The starting design was a 63-residue minibinder whose three helices lay mainly against the C-terminal helices of the transcriptional repressor NrdR. All structures and effects on binding described here came from computation, so they are plausible estimates rather than measurements.

Target sequence: MLCPNCHQNASRVIDSRPTDEGRTIRRRRECENCGYRFTTFERVEQSPLLVIKNDGTREAFSREKILNGVAAACQKRPVTSEQLNKLVDNVENRIRAKGVSEIYSKEIGELVMDQLADIDDVAYIRFASIYRQFTDMSSFMKTMEDMMDRHSKAK

Starting binder sequence: NKYAEKFSIERLKKFIEFTKGIMIQVIKQYPEAPDYDYESFSEDYNPLKSAYEIYEKVLKEKQ

The predicted pose of the binder on its target:
């Protein structure tokens, strides 16, 4: 690794610590040529992930887009920003664990609803109605059935 | 509603109690949440009440 100060490829690691819940290794390095100390971050290379929309078009996976959609469903609900961020982290982790390069937006929605079922029942209903784009009573009642079945206590 | 008519008496009773539990949550929140206006409350509550009434009616018809 090139030294940022003298541009020689002669550094040694003097400290290594996991960060970002173990996803990143923070390393302190010292240049063996000039003694300059600097920090590097090492991450697992992740392939691009594409989301296949309902109309068949593809867009890049966006954590922020999921967070914004869930936050809208949780508006005026007793759900903390910590709970929202943890929910989105869990969804992203489950998607990445599949090892795929593409995922349907429908699958992301189902993963979000799995998490919401344990957080806030009204937010779950709001998200389902927006995500599945329904307004009829039969679809609402099916959503209630699905939520009851997903609820850890109801199983 | 035709969807609810598929359920056994036992499953209908579960749906009624589950739905009622959520309705109670919404009712309890309304007076304690100053930014939870009547329109937002109504949008959350009214579909729950409608579903509850449908489940109750179907249960009554099966008994």

Residues numbered above 63 belong to the target, and all others named here to the binder. The binder's second and third helices covered a hydrophobic surface formed by M137, F140, M141, M144, M147 and M148. At one edge, Y3 and R11 made polar contacts with target E145. Elsewhere, D44 paired with target R126, while Q29, D37 and S40 held the loop carrying K76 and R77.

## Variant 1: F7M and I54Y

This pair underperformed the starting design in silico. F7, in a loop, had rested against target E145, and I54, in helix 3, against M137 and M141. The variant could not be placed reliably, so crowding by the larger tyrosine was only a possible explanation.

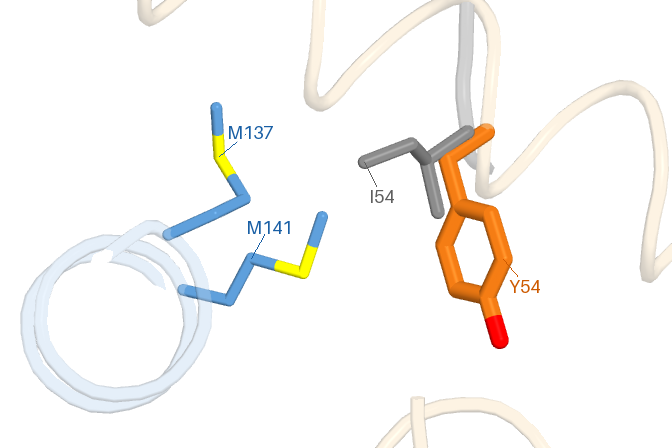
I54Y beside target M137 and M141, with the old side chain gray, the new one orange and target residues blue. These views use one predicted model apiece and draw its polar contacts as dashes; the description keeps to bonds found in a majority of the models.

## Variant 2: F7M and I54V

Combining F7M with I54V was predicted to destabilize the complex. M7 only grazed E145, and the shorter V54 kept M141 but lost M137. Y3 also lost its hydrogen bond to E145 amid other contact shifts. Because both variants so far contained F7M, neither isolated position 54.

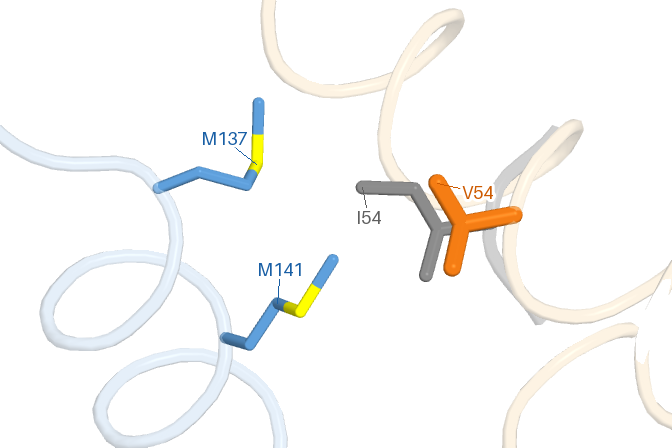
I54V with target M137 and M141.

## Variant 3: Y3F and F18Y

Y3F with F18Y underperformed the starting design by a wide margin in silico, and no dependable pose emerged. Y3F removed the helix 1 hydroxyl that had bonded to E145. F18Y added one in helix 2, among M144, M147, M148 and H151, where burying a polar group may have been costly.

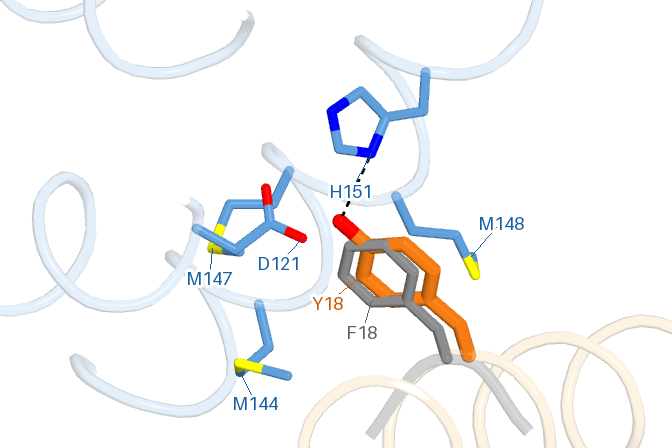
F18Y amid target M144, M147, M148 and H151.

## Variant 4: F15N and D37P

These substitutions were predicted to destabilize the complex. F15 had lain against E145 and M148, and loop residue D37 had formed a salt bridge with K76. The new arrangement was uncertain, but losing either hydrophobic surface or the negative charge could have accounted for the result.

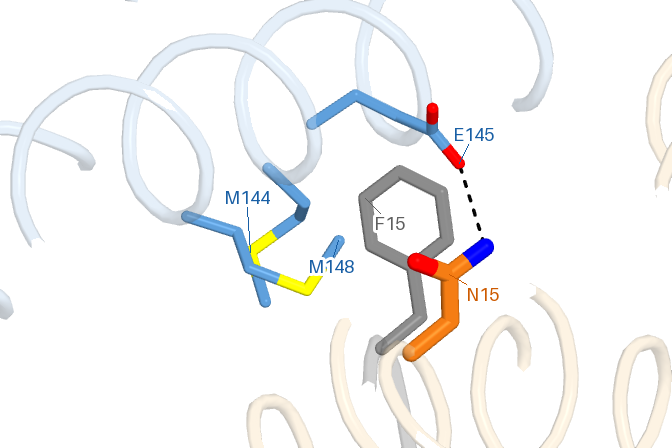
F15N near target M144, E145 and M148.

## Variant 5: N1I and L48Y

A large destabilization was predicted for N1I with L48Y. N1 had scarcely reached the target, whereas L48 had sat against F140 and M144 in the middle of the hydrophobic surface. Tyrosine may have been too bulky or polar there, though no trustworthy pose was available to show it.

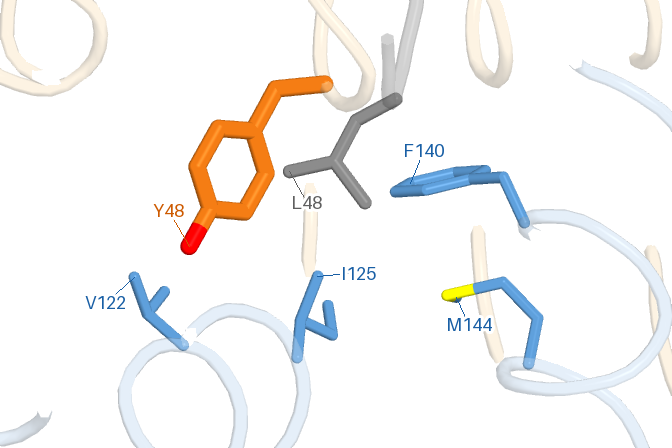
L48Y laid onto the earlier design's pose, with target V122, I125, F140 and M144.

## Variant 6: D37N and D44E

In silico, D37N with D44E underperformed the starting design. Both aspartates had formed salt bridges, D37 with K76 and D44 with R126. Neutralizing one and lengthening the other might have disturbed those pairings, but the variant's placement was unresolved.

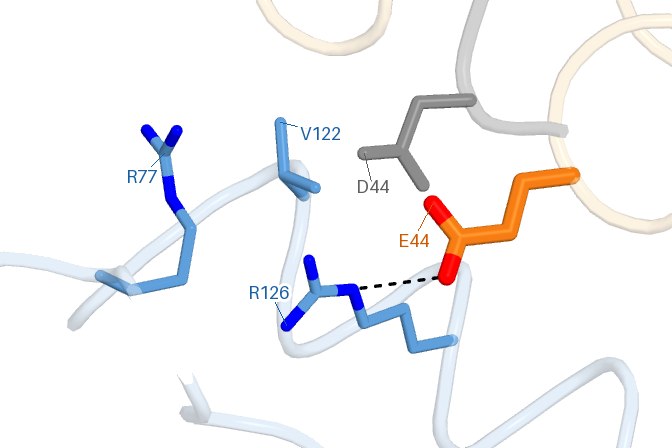
D44E with target R77, V122 and R126.

## Variant 7: F15L and I22V

These helix 2 substitutions greatly outperformed the starting design in silico and were carried forward as the current lead. L15 retained the contacts with E145 and M148, V22 stayed against D121, and Q25 gained a hydrogen bond to D121. Smaller hydrophobic side chains may have let the helix settle better, although neither substitution could be credited alone.

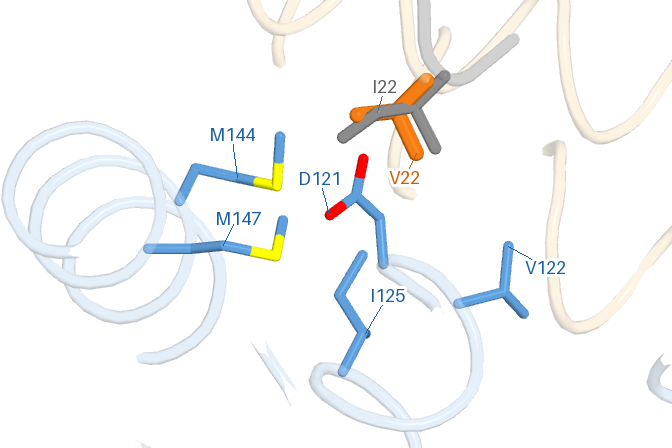
I22V near target D121, V122 and I125.

## Variant 8: A51W and Y55L

Relative to the current lead, this helix 3 pair was predicted to destabilize the complex severely. A51 had contacted F140, and W51 reached M141 and M144 as well. However, L55 gave up the tyrosine's contact with M141, and S50 lost M137. The tryptophan may have wedged the helix away despite touching more of the target.

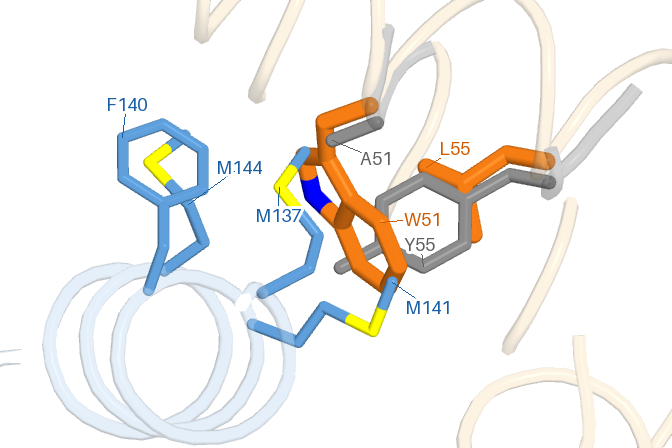
A51W and Y55L facing target M137, F140, M141 and M144.

## Variant 9: L15M and A51V

L15M with A51V underperformed the current lead in silico. Both positions kept their partners, while M15 added M144 and V51 added M141. The contacts did not explain the decline, but again a longer reach was no guarantee of a better prediction.

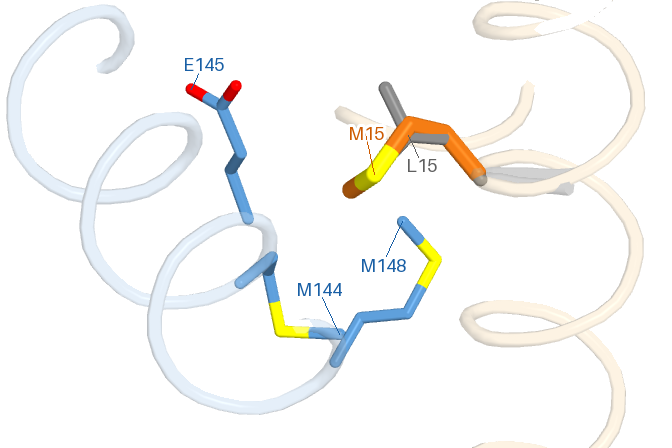
L15M beside target M144, E145 and M148.

## Variant 10: L15F and I54K

Restoring F15 alongside I54K was predicted to destabilize the complex strongly, and left the binder's position in doubt. L15F undid part of variant 7 at E145 and M148. I54K put a charge where isoleucine had met M137 and M141, plausibly a poor match for those nonpolar side chains.

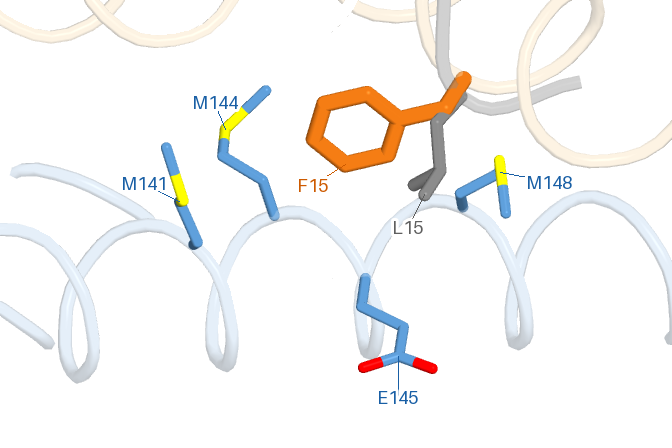
L15F with target M141, M144, E145 and M148.

## Variant 11: F18Y and Q29E

This variant underperformed the current lead heavily in silico. F18Y again brought a hydroxyl to the methionine cluster, and Q29E charged a side chain that had hydrogen-bonded to R77. With no reliable pose, the cause remained open, although a second large setback involving Y18 cast suspicion on it.

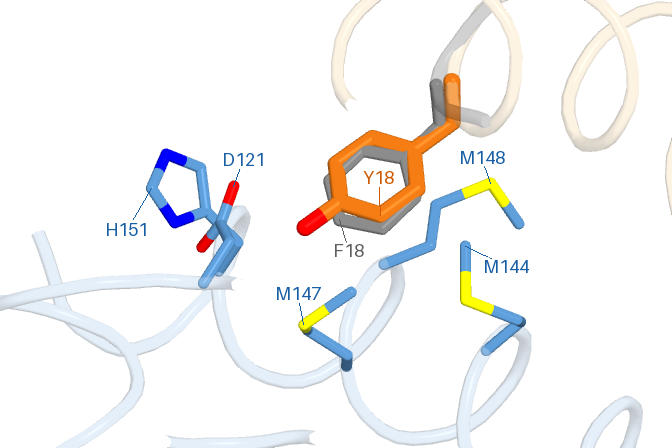
F18Y surrounded by target M144, M147, M148 and H151.

## Variant 12: Y3Q and P47I

The prediction for Y3Q with P47I was a much less stable complex. Y3 had leaned on M141 and K142 while bonding to E145, and P47, in helix 3, had met F140. Losing the aromatic ring or proline's compact shape could have mattered, but the new contacts could not be established.

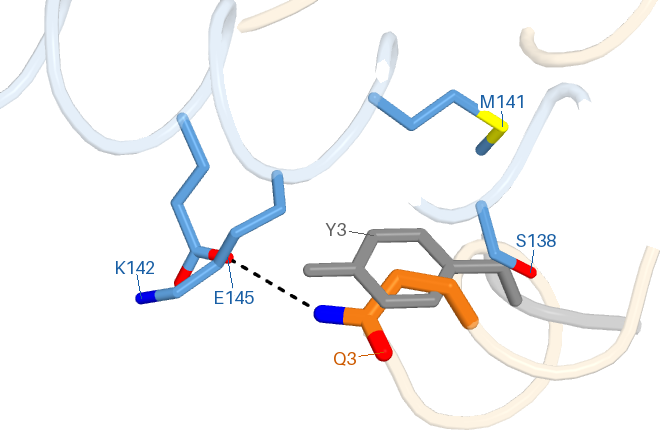
Y3Q near target S138, M141, K142 and E145.

## Variant 13: Q29P and D44F

Together, Q29P and D44F sharply underperformed the current lead in silico. P29 lost the hydrogen bond to R77 and may have distorted helix 2. F44 still touched R126 but could not form a salt bridge. The interface rearranged, with V22 and Q25 leaving D121, and new contacts to K76, R77 and V122 apparently failed to compensate.

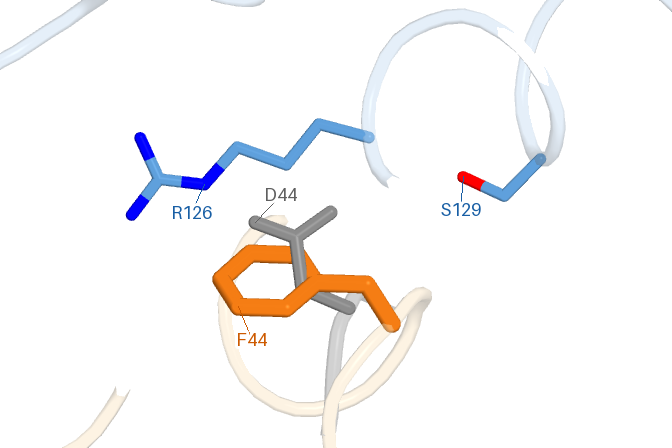
D44F with target R126 and S129, the old binder laid onto the new pose.

## Variant 14: F7L and Y55F

F7L with Y55F was predicted to stabilize the complex, and both joined the current lead. L7 only brushed E145, F55 kept the contact with M141, and L15 gained M144. A ring without its hydroxyl may have suited the methionine better, but the two substitutions were not tested separately.

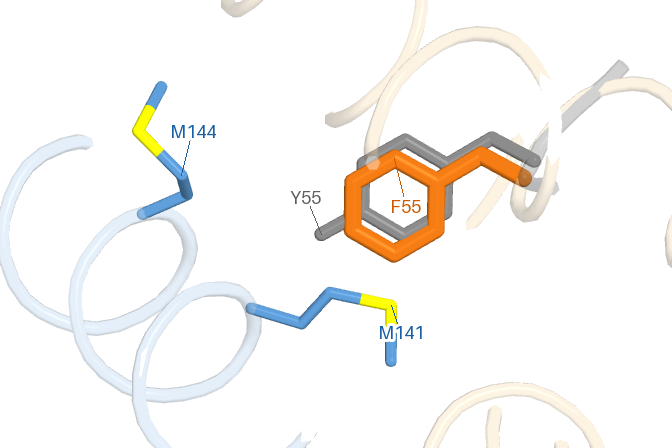
Y55F beside target M141 and M144.

## Variant 15: N1I and R11H

These substitutions were predicted to destabilize the complex greatly. I1 largely lost N1's contact with M141. H11, in helix 2, hydrogen-bonded to E145 but lacked arginine's salt bridges to E145 and D149, and the bond from Q25 to D121 also disappeared. Histidine, shorter and mostly neutral, was probably a poor partner for this acidic patch, though N1I may have contributed.

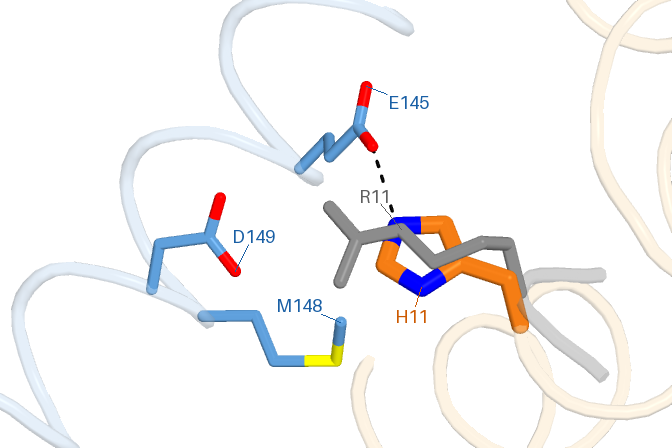
R11H facing target E145, M148 and D149.

## Variant 16: Y3F and S50E

Y3F with S50E performed about as well as the current lead in silico and was not kept. F3 stayed against M141, K142 and E145 without the hydrogen bond. E50 still met M137, although I54 no longer did. The Y3 hydroxyl therefore seemed dispensable here, which pointed further toward F18Y as the liability in variant 3.

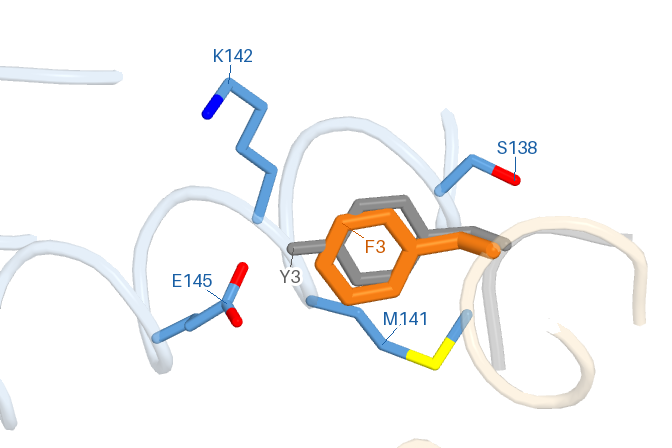
Y3F with target S138, M141, K142 and E145.

## The final design

The best design was variant 14, which carried F7L, F15L, I22V and Y55F. It far outperformed the starting design in silico, and its interface was modelled with confidence.

Final binder sequence: NKYAEKLSIERLKKLIEFTKGVMIQVIKQYPEAPDYDYESFSEDYNPLKSAYEIFEKVLKEKQ

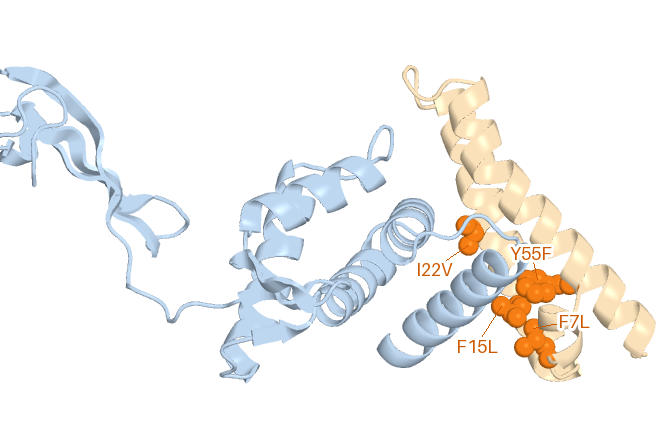
The final complex, with the target pale blue, the binder pale orange and side chains that differ from the start as orange spheres.

Because substitutions came in pairs, preferences at single positions remained inferences. The predictions favored a close-fitting nonpolar face over the target's methionines and F140: leucine at binder positions 15 and 48, phenylalanine at 18 and 55, compact P47 and A51, and isoleucine at 54. Around it, they favored valine at 22, an aromatic ring at 3 and complementary polar groups, with R11 against E145 and D149, D44 against R126, D37 against K76, Q25 against D121 and Q29 against the K76–R77 loop. They disfavored variants that added bulk at 48 or 51, brought polarity or charge to 15, 18 or 54, placed proline in helix 2, or gave up the salt bridges.